Q: The target is an ankyrin repeat domain-containing protein from Bdellovibrionales, possibly just one domain of it: MLKGFNSDVEFDGRTYHVQTEDWGQRNPFLVSRVFLHGAVLRTLKTSYTDVLPEALAKDKQALHLAMELQHQKILDLLLSGKLVN

The starting binder is an antibody Fv: VH: EVQLQESGPSLVKPSQTLSLTCSVTGDLRDTEYWSWIRKFPGNKLEYMGYIKYDGKAYYHPSLKSRISITRDTSKNQHYLQLSSVTTEDTATYYCANYYLTYWGEGTLVTVSA VL: DIVLTQSPATLSVTPGDSVSLSCRASQSVRFFLHWYQQKSHESPRLLIKYVKILESGIPSRFSGSGSGTDFTLSINSVETEDFGMYFCQQLVTKLPTFGGGTKLEIK

Co-folded model of the target and the binder:
């Protein structure tokens, strides 16, 4: 399992926590969650093979970059108002 | 660390089958995919194809009718066969891992009458 | 079918110059782009993975940048050992493919 990403962002007067995790090769998903006051508002679950070429699915550098990209996409959607509306 | 070495004939006549062997030694972890690459006169590289651990191979579309990549896991060897060669197949042939971090030394194969 | 176009085809420089080599993809390859160097009589050597990550043992004068379709390999203060061919490679498709190469030569 790779080290994940965590961000706190302010949108529309509220503070959200966004977490992106790697569930590891035995459960090969990258999972992002958006929290408000400890409650999960949204979950995005993507498989390794949906975000990486099959041959790169075990490459730690490629996986970490894919995780970072997914985390940034969730932040962008949240800050644009497209995620929680 | 992984070492790769190509072997096979350096001269092949037109219409024959070019056959090369890649012998792999060293740390064989993460050896799920193995590749063949060639460099033409004029310094162009072509990714010819690769083979997965399970024996499935993927080939460059221009070579698909003439190429076969196979493996023998008990010998840690991978094989390239290219049929119906012409002088345009003259190149230095390399084997490498999928990530191309380890390359063989390369072997020049000349196709000539 | 992703075509990688490298430019210029040949770049003539004096040691000490700083240079940039271009690789342009016909479709987005996201961050799945590697750079290779090949000197005369040697096998290719991986320089940079995933646009910007230097491979172990590669001097810091090499750097990579770009995203999507436009990528650059930069060499800050070219040394005599840097002359040779440079290739980009995309890894987004099942069959990874190379660009046409840039020859870096002494002026």
């Amino acid at each position: 399992m790779l080290k994940g990403f965590n961000s706190d962002v302010e949108f529309d007067g509220r503070t959200y926590h966004v977490q992106t995790e790697d569930w590891g090769q035995r459960n090969p998903f990258l999972v992002s969650r958006v929290f408000l006051h400890g409650a999960v508002l949204r979950t995005l679950k993507t498989s390794y093979t949906d975000v990486l070429p099959e041959a790169l699915a075990k490459d730690k550098q490629a996986l970490h970059l894919a995780m970072e990209l997914q985390h940034q996409k969730i932040l962008d959607l949240l800050l644009s108002g497209k995620l929680v509306n | 660390e992984v070492q790769l070495q190509e072997s096979g004939p350096s001269l092949v006549k037109p219409s024959q089958t070019l056959s090369l062997t890649c012998s792999v030694t060293g740390d064989l972890r993460d050896t799920e995919y193995w590749s063949w690459i060639r460099k033409f006169p004029g310094n162009k590289l072509e990714y010819m194809g690769y083979i997965k651990y399970d024996g499935k191979a993927y080939y460059h579309p221009s070579l698909k009718s003439r190429i076969s990549i196979t493996r023998d896991t008990s010998k840690n060897q991978h094989y390239l066969q290219l049929s119906s060669v012409t002088t345009e197949d003259t190149a230095t042939y390399y084997c490498a891992n999928y990530y191309l971090t380890y390359w063989g030394e390369g072997t020049l194969v000349t196709v000539s009458a | 079918d992703i075509v990688l176009t490298q430019s210029p085809a040949t770049l003539s420089v004096t040691p000490g110059d700083s240079v940039s080599l271009s690789c342009r993809a016909s479709q987005s390859v996201r961050f799945f782009l590697h750079w290779y160097q090949q000197k005369s009589h040697e096998s290719p050597r991986l320089l940079i993975k995933y646009v910007k990550i230097l491979e172990s043992g590669i001097p810091s004068r090499f750097s990579g940048s770009g995203s999507g379709t436009d990528f650059t390999l930069s060499i800050n203060s070219v040394e005599t050992e840097d002359f040779g061919m440079y290739f980009c490679q995309q890894l987004v498709t099942k069959l990874p493919t190379f660009g046409g190469g840039t020859k870096l030569e002494i002026k």

Where do they meet?

A: On a mostly helical patch running from V51 to L69. Binder residues carry H: for heavy or L: for light, numbered sequentially along each chain, and target residues have no prefix. The heavy chain covers A55 and forms salt bridges with E54 and K58, while the light chain meets Q61 and a nonpolar stretch including L52, P53, L56 and L65. Every effect described here comes from scoring a predicted interface, so structures and outcomes are computed rather than measured.

Q: The first step is L:R30I, L:L91Y and L:V92T. Better or worse than the start?

A: Far worse, by prediction, with no reliable placement on the target. L:R30 originally hydrogen-bonds to the V51 backbone, L:L91 rests against L56, and L:V92 grazes P53. Tyrosine may crowd L56, but the swaps can't be separated.

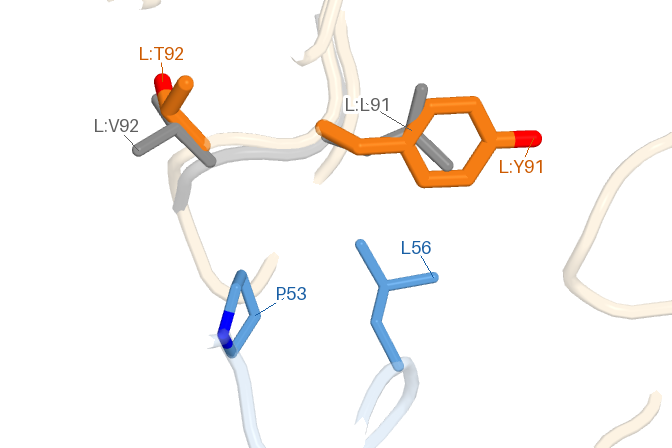
L:L91Y and L:V92T near P53 and L56, with old side chains gray, new ones orange and target residues blue. The close-ups each come from a single predicted structure, whose polar contacts are dashed; a bond that most other predictions lack is treated as absent in the text.

Q: Would you expect L:R30T, L:I53L and L:V92A to loosen the hold?

A: No, they are predicted to tighten it. L:T30 gives up the V51 hydrogen bond and brushes L69, L:L53 keeps Q61 but leaves L65, and L:A92 still grazes P53. These contacts don't explain the gain. All three swaps carry forward as the current lead.

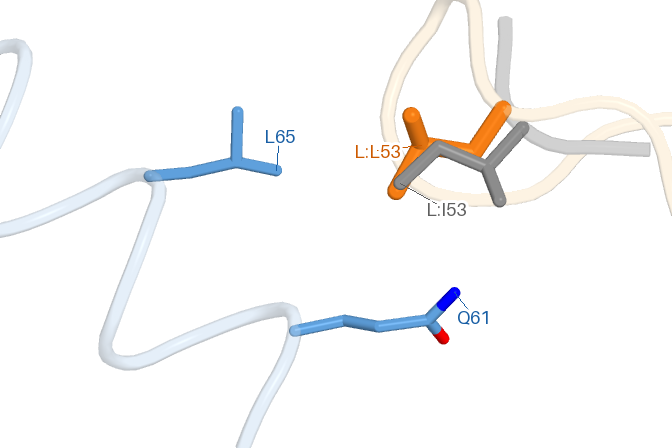
L:I53L beside Q61 and L65.

Q: Do L:F31L, L:F32S and L:K49L hurt binding?

A: Yes, predicted binding falls sharply, and the placement becomes uncertain. In the lead, L:F31 covers A62, L65, A66 and L69, L:F32 covers L52, P53 and L56, and framework residue L:K49 hydrogen-bonds to Q61. Shrinking both CDR-L1 rings probably sacrifices nonpolar contact, and leucine cannot supply that bond.

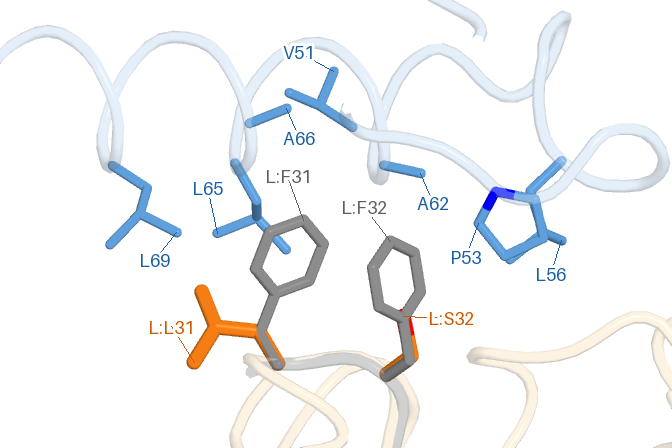
L:F32S and L:F31L, overlaid on the earlier pose, near P53, L56, L65 and L69.

Q: With H:K52Y, H:Y98S and L:L91F, would it lose grip?

A: Yes, the modelled grip loosens greatly. H:Y52 trades the E54 salt bridge for hydrogen bonds and packing, and H:S98 loses A55 and L56. L:F91 now lies against that pair, and other heavy-chain contacts appear, but apparently these don't compensate.

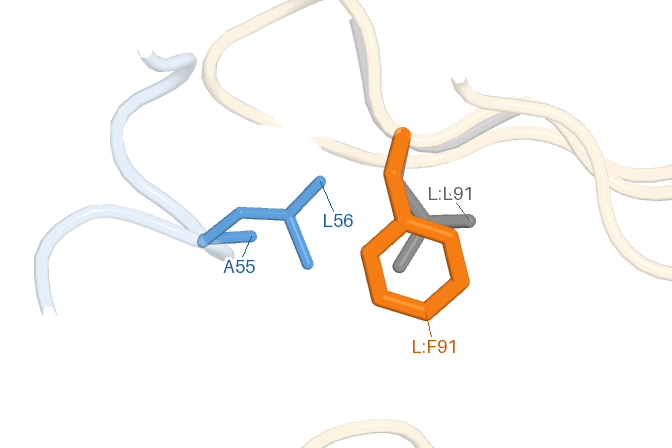
L:L91F beside A55 and L56.

Q: Is binding impaired by H:E32W, H:Y98G and L:F31L?

A: Severely, the prediction says, and no dependable complex emerges. Tryptophan cannot keep H:E32's salt bridge to K58, glycine leaves no side chain for A55 and L56, and leucine offers the helix around L65 less surface. Any of these could matter.

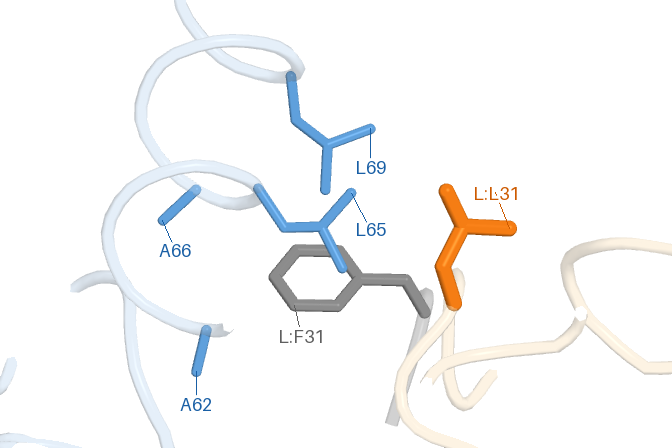
L:F31L facing A62, L65, A66 and L69.

Q: Any benefit from H:E32W, L:F31I and L:A92F?

A: None, they are a large predicted liability. The K58 charge pair and the L:F31 ring go again, while a bulky ring replaces the alanine skimming P53. With the arrangement unresolved, crowding there is only a guess.

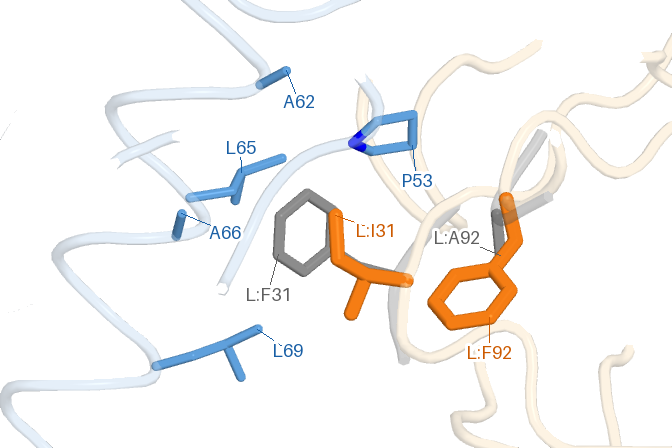
L:F31I and L:A92F near P53, A62, L65, A66 and L69.

Q: Is H:Y99K with L:F31V and L:L53V better or worse than the current lead?

A: Worse; predicted binding drops. H:K99 keeps L56 and gains a salt bridge to D59, but loses the tyrosine's hydrogen bond to the A55 backbone. L:V31 retains only L65, and L:V53 hardly reaches Q61. The new charge pair seemingly can't offset those losses.

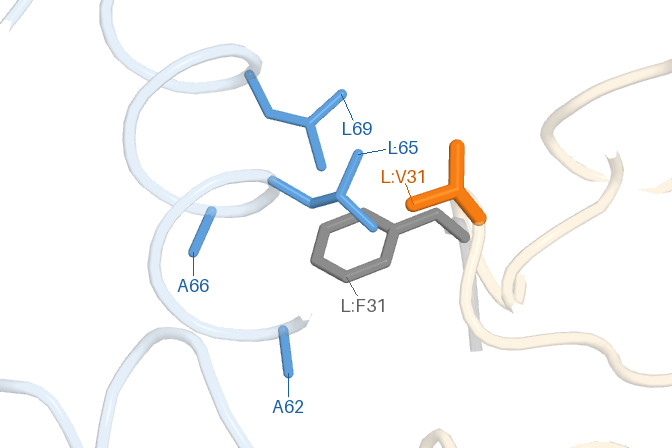
L:F31V facing A62, L65, A66 and L69.

Q: Would H:Y33A, H:Y99D and L:L91R loosen the hold?

A: Yes, drastically in the model, which settles on no trustworthy fit. Alanine removes H:Y33's ring from A55, aspartate puts a negative charge where H:Y99 meets D59, and arginine brings charge toward nonpolar P53 and L56. Each is a plausible mismatch.

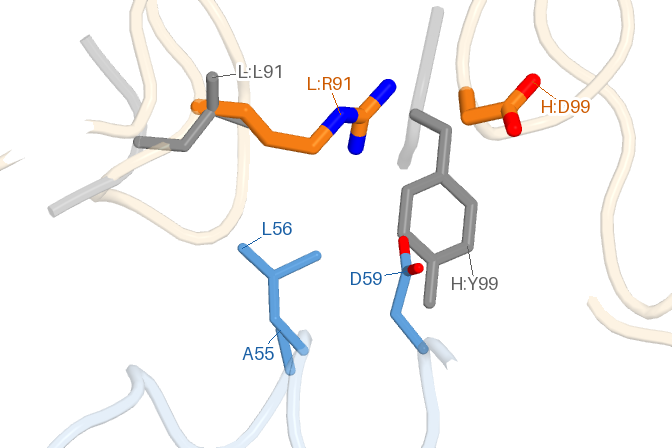
H:Y99D and L:L91R near A55, L56 and D59.

Q: Do L:F32Y, L:L53S and L:L91M hurt?

A: Yes, the predicted harm is large, with the binder's position left in doubt. Tyrosine adds a hydroxyl near L52, P53 and L56, where burying it could be costly. Serine offers Q61 less surface, and methionine lengthens a side chain that only skims P53 and L56.

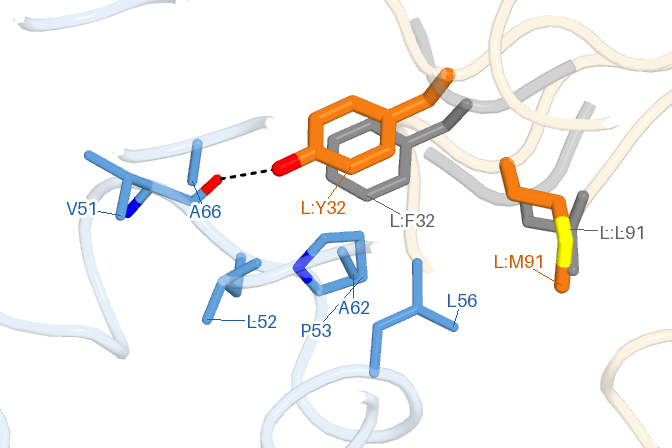
L:F32Y and L:L91M near L52, P53 and L56.

Q: Would a variant with H:Y33W, H:Y98L and L:Y50R lose grip?

A: Yes, its computed grip is far looser, and no convincing binding mode appears. Both heavy-chain rings over A55 change. In CDR-L2, L:Y50 normally hydrogen-bonds to D59 and lies along Q61, A62 and L65. Arginine could pair with D59, but may imitate that flat surface poorly.

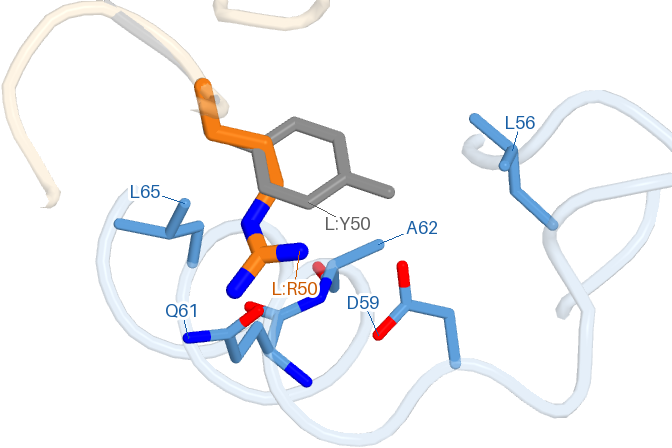
L:Y50R, overlaid on the earlier pose, near D59, Q61, A62 and L65.

Q: Do H:Y98D and H:Y99N impair binding?

A: Yes, it is predicted to weaken. These CDR-H3 tyrosines together cover A55, L56 and D59, whereas neither short, polar replacement keeps a steady contact. L:Y50 picks up L56, apparently without making up the difference.

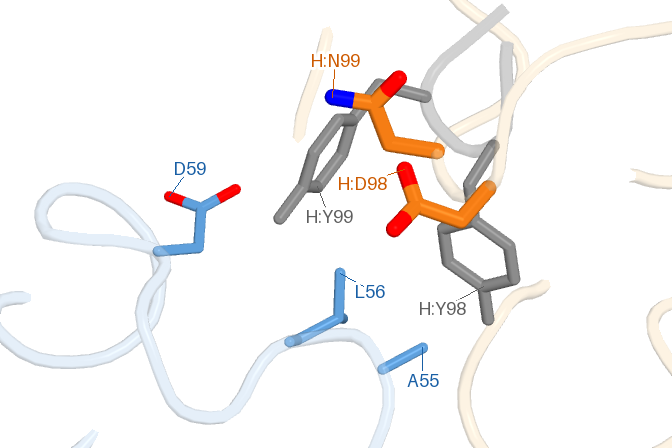
H:Y99N and H:Y98D near A55, L56 and D59.

Q: Any benefit from L:F32M and L:K49A?

A: No, the model counts them as a liability. Methionine preserves the contacts with L52, P53 and L56, but alanine loses the Q61 hydrogen bond, and H:Y98 slips off L56. The missing bond is a reasonable suspect, though it isn't tested alone.

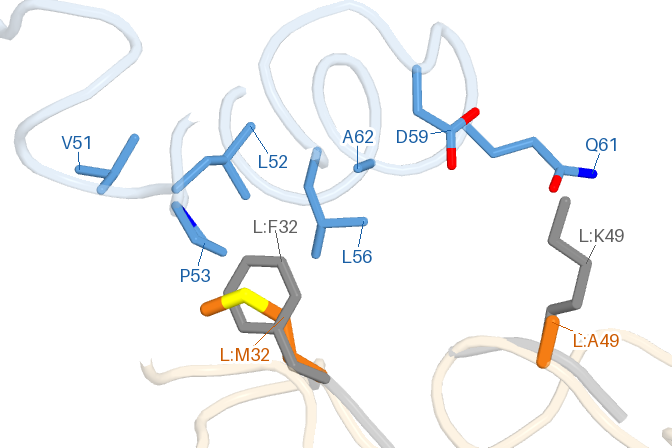
L:F32M and L:K49A near L52, P53, L56 and Q61.

Q: Is H:Y99F with L:F32V better or worse?

A: Predicted binding is worse. H:F99 still lies against L56 and D59 but, lacking the hydroxyl, loses the bond to the A55 backbone. L:V32 leaves L52 and P53 and only brushes L56, perhaps being too short, although L:F31 takes up L52.

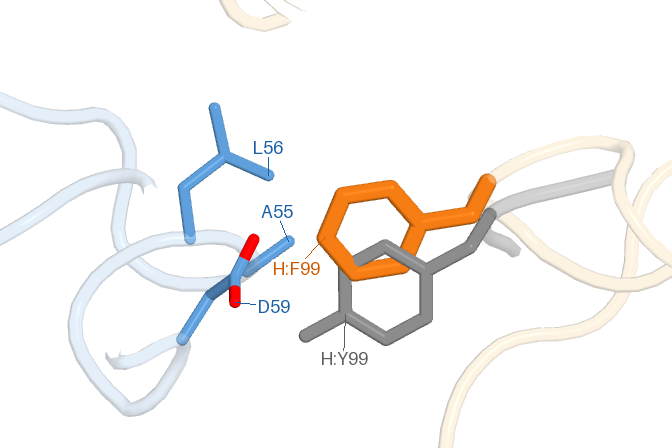
H:Y99F beside A55, L56 and D59.

Q: Would you expect H:Y33F, H:Y99N and L:P96V to loosen the hold?

A: No, the predicted hold is about the same, and the lead stays. H:N99 loses the backbone bond and merely grazes L56 and D59. H:F33 adds E54 to its A55 contact, L:L91 settles against L56, and L:V96, like the proline, makes no steady contact. So H:Y99 can be replaced in this setting, possibly because other contacts compensate.

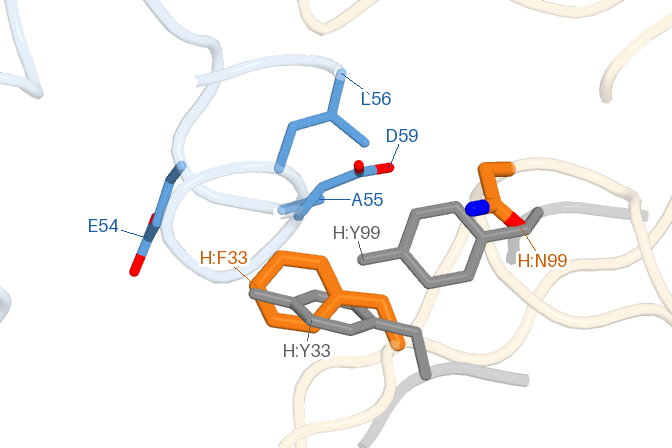
H:Y99N and H:Y33F near E54, A55, L56 and D59.

Q: Do H:Y98E, L:F31L and L:L53I hurt binding?

A: Yes, badly by prediction, leaving no credible docking. L:I53 just restores the starting residue by Q61. Likelier causes are placing a charge by A55 and L56 and taking the ring off the helix around L65.

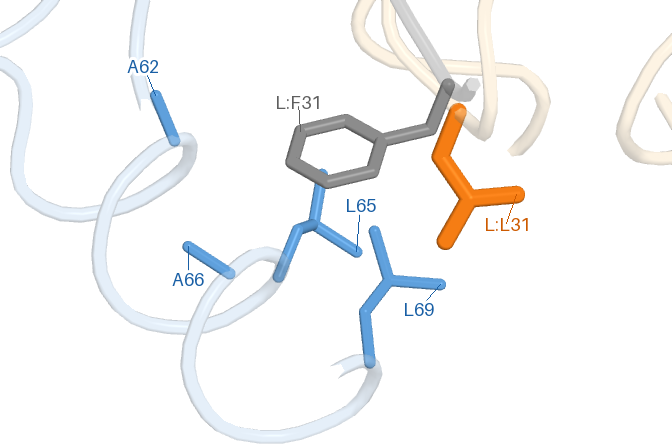
L:F31L facing A62, L65, A66 and L69.

Q: Would L:F31T with L:Y50F lose grip?

A: Yes, the expected grip is much looser, and the geometry is unreliable. Threonine is small and polar for the surface from A62 to L69, and phenylalanine lacks L:Y50's hydroxyl for bonding to D59. Either loss could be responsible.

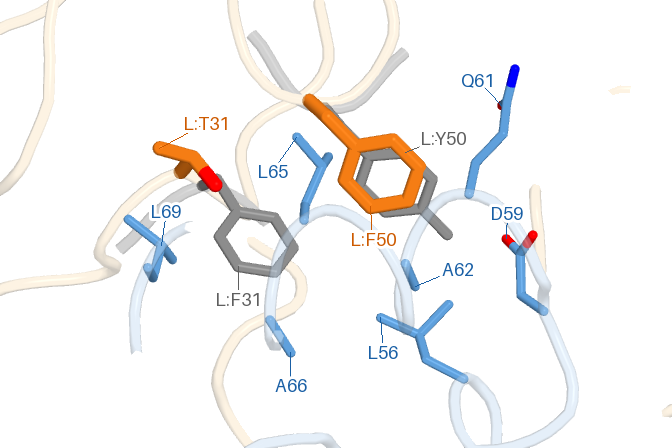
L:Y50F and L:F31T near D59, A62, L65 and L69.

Q: Is binding impaired by H:W34L and L:F32L?

A: Not at all; it is predicted to improve, and both swaps join the current lead. L:L32 keeps L52 but releases P53 and L56, while L:F31 gains L52 and L:L91 firms up against L56. Leucine may let its neighbors fit better. H:34 has no steady target contact either way, but could contribute indirectly.

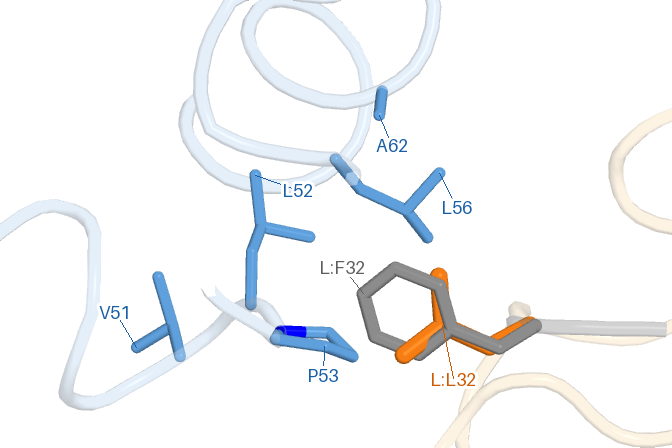
L:F32L near L52, P53 and L56.

Q: Which design is best overall?

A: That one, combining H:W34L, L:R30T, L:F32L, L:I53L and L:V92A. It is predicted to bind far better than the start, with moderate confidence in the interface. Its sequence is: VH: EVQLQESGPSLVKPSQTLSLTCSVTGDLRDTEYLSWIRKFPGNKLEYMGYIKYDGKAYYHPSLKSRISITRDTSKNQHYLQLSSVTTEDTATYYCANYYLTYWGEGTLVTVSA VL: DIVLTQSPATLSVTPGDSVSLSCRASQSVTFLLHWYQQKSHESPRLLIKYVKLLESGIPSRFSGSGSGTDFTLSINSVETEDFGMYFCQQLATKLPTFGGGTKLEIK

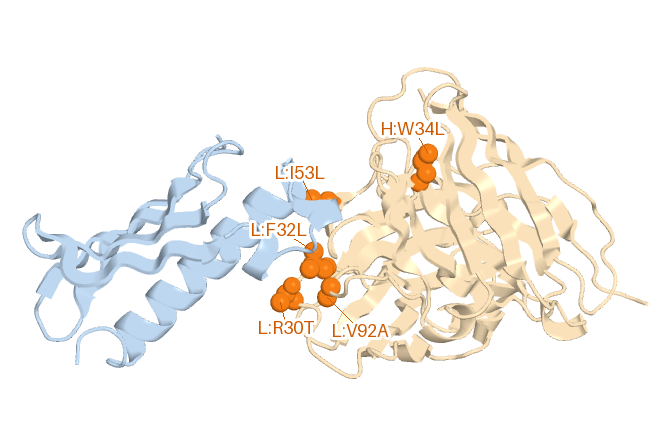
The final complex, with the target pale blue, the binder pale orange and side chains that differ from the start as orange spheres.

Q: What does this target want from a binder?

A: The predictions favor aromatic cover on its nonpolar surface: L:F31 across L52 and the helix from A62 to L69, H:Y98 over A55 and L56, and L:Y50 along Q61, A62 and L65 with a hydrogen bond to D59. Every variant replacing one of these fares worse, though always alongside other swaps. The best design also keeps polar partners, H:E32 for K58, H:K52 for E54 and L:K49 for Q61.

Leucines suit the light chain at L:32, L:53 and L:91, with smaller residues at L:30 and L:92. H:Y33 and H:Y99 contact A55 but allow some variation. The predictions argue against bulkier or charged residues at L:91, short or polar ones at H:98, and giving up established rings in exchange for new contacts elsewhere.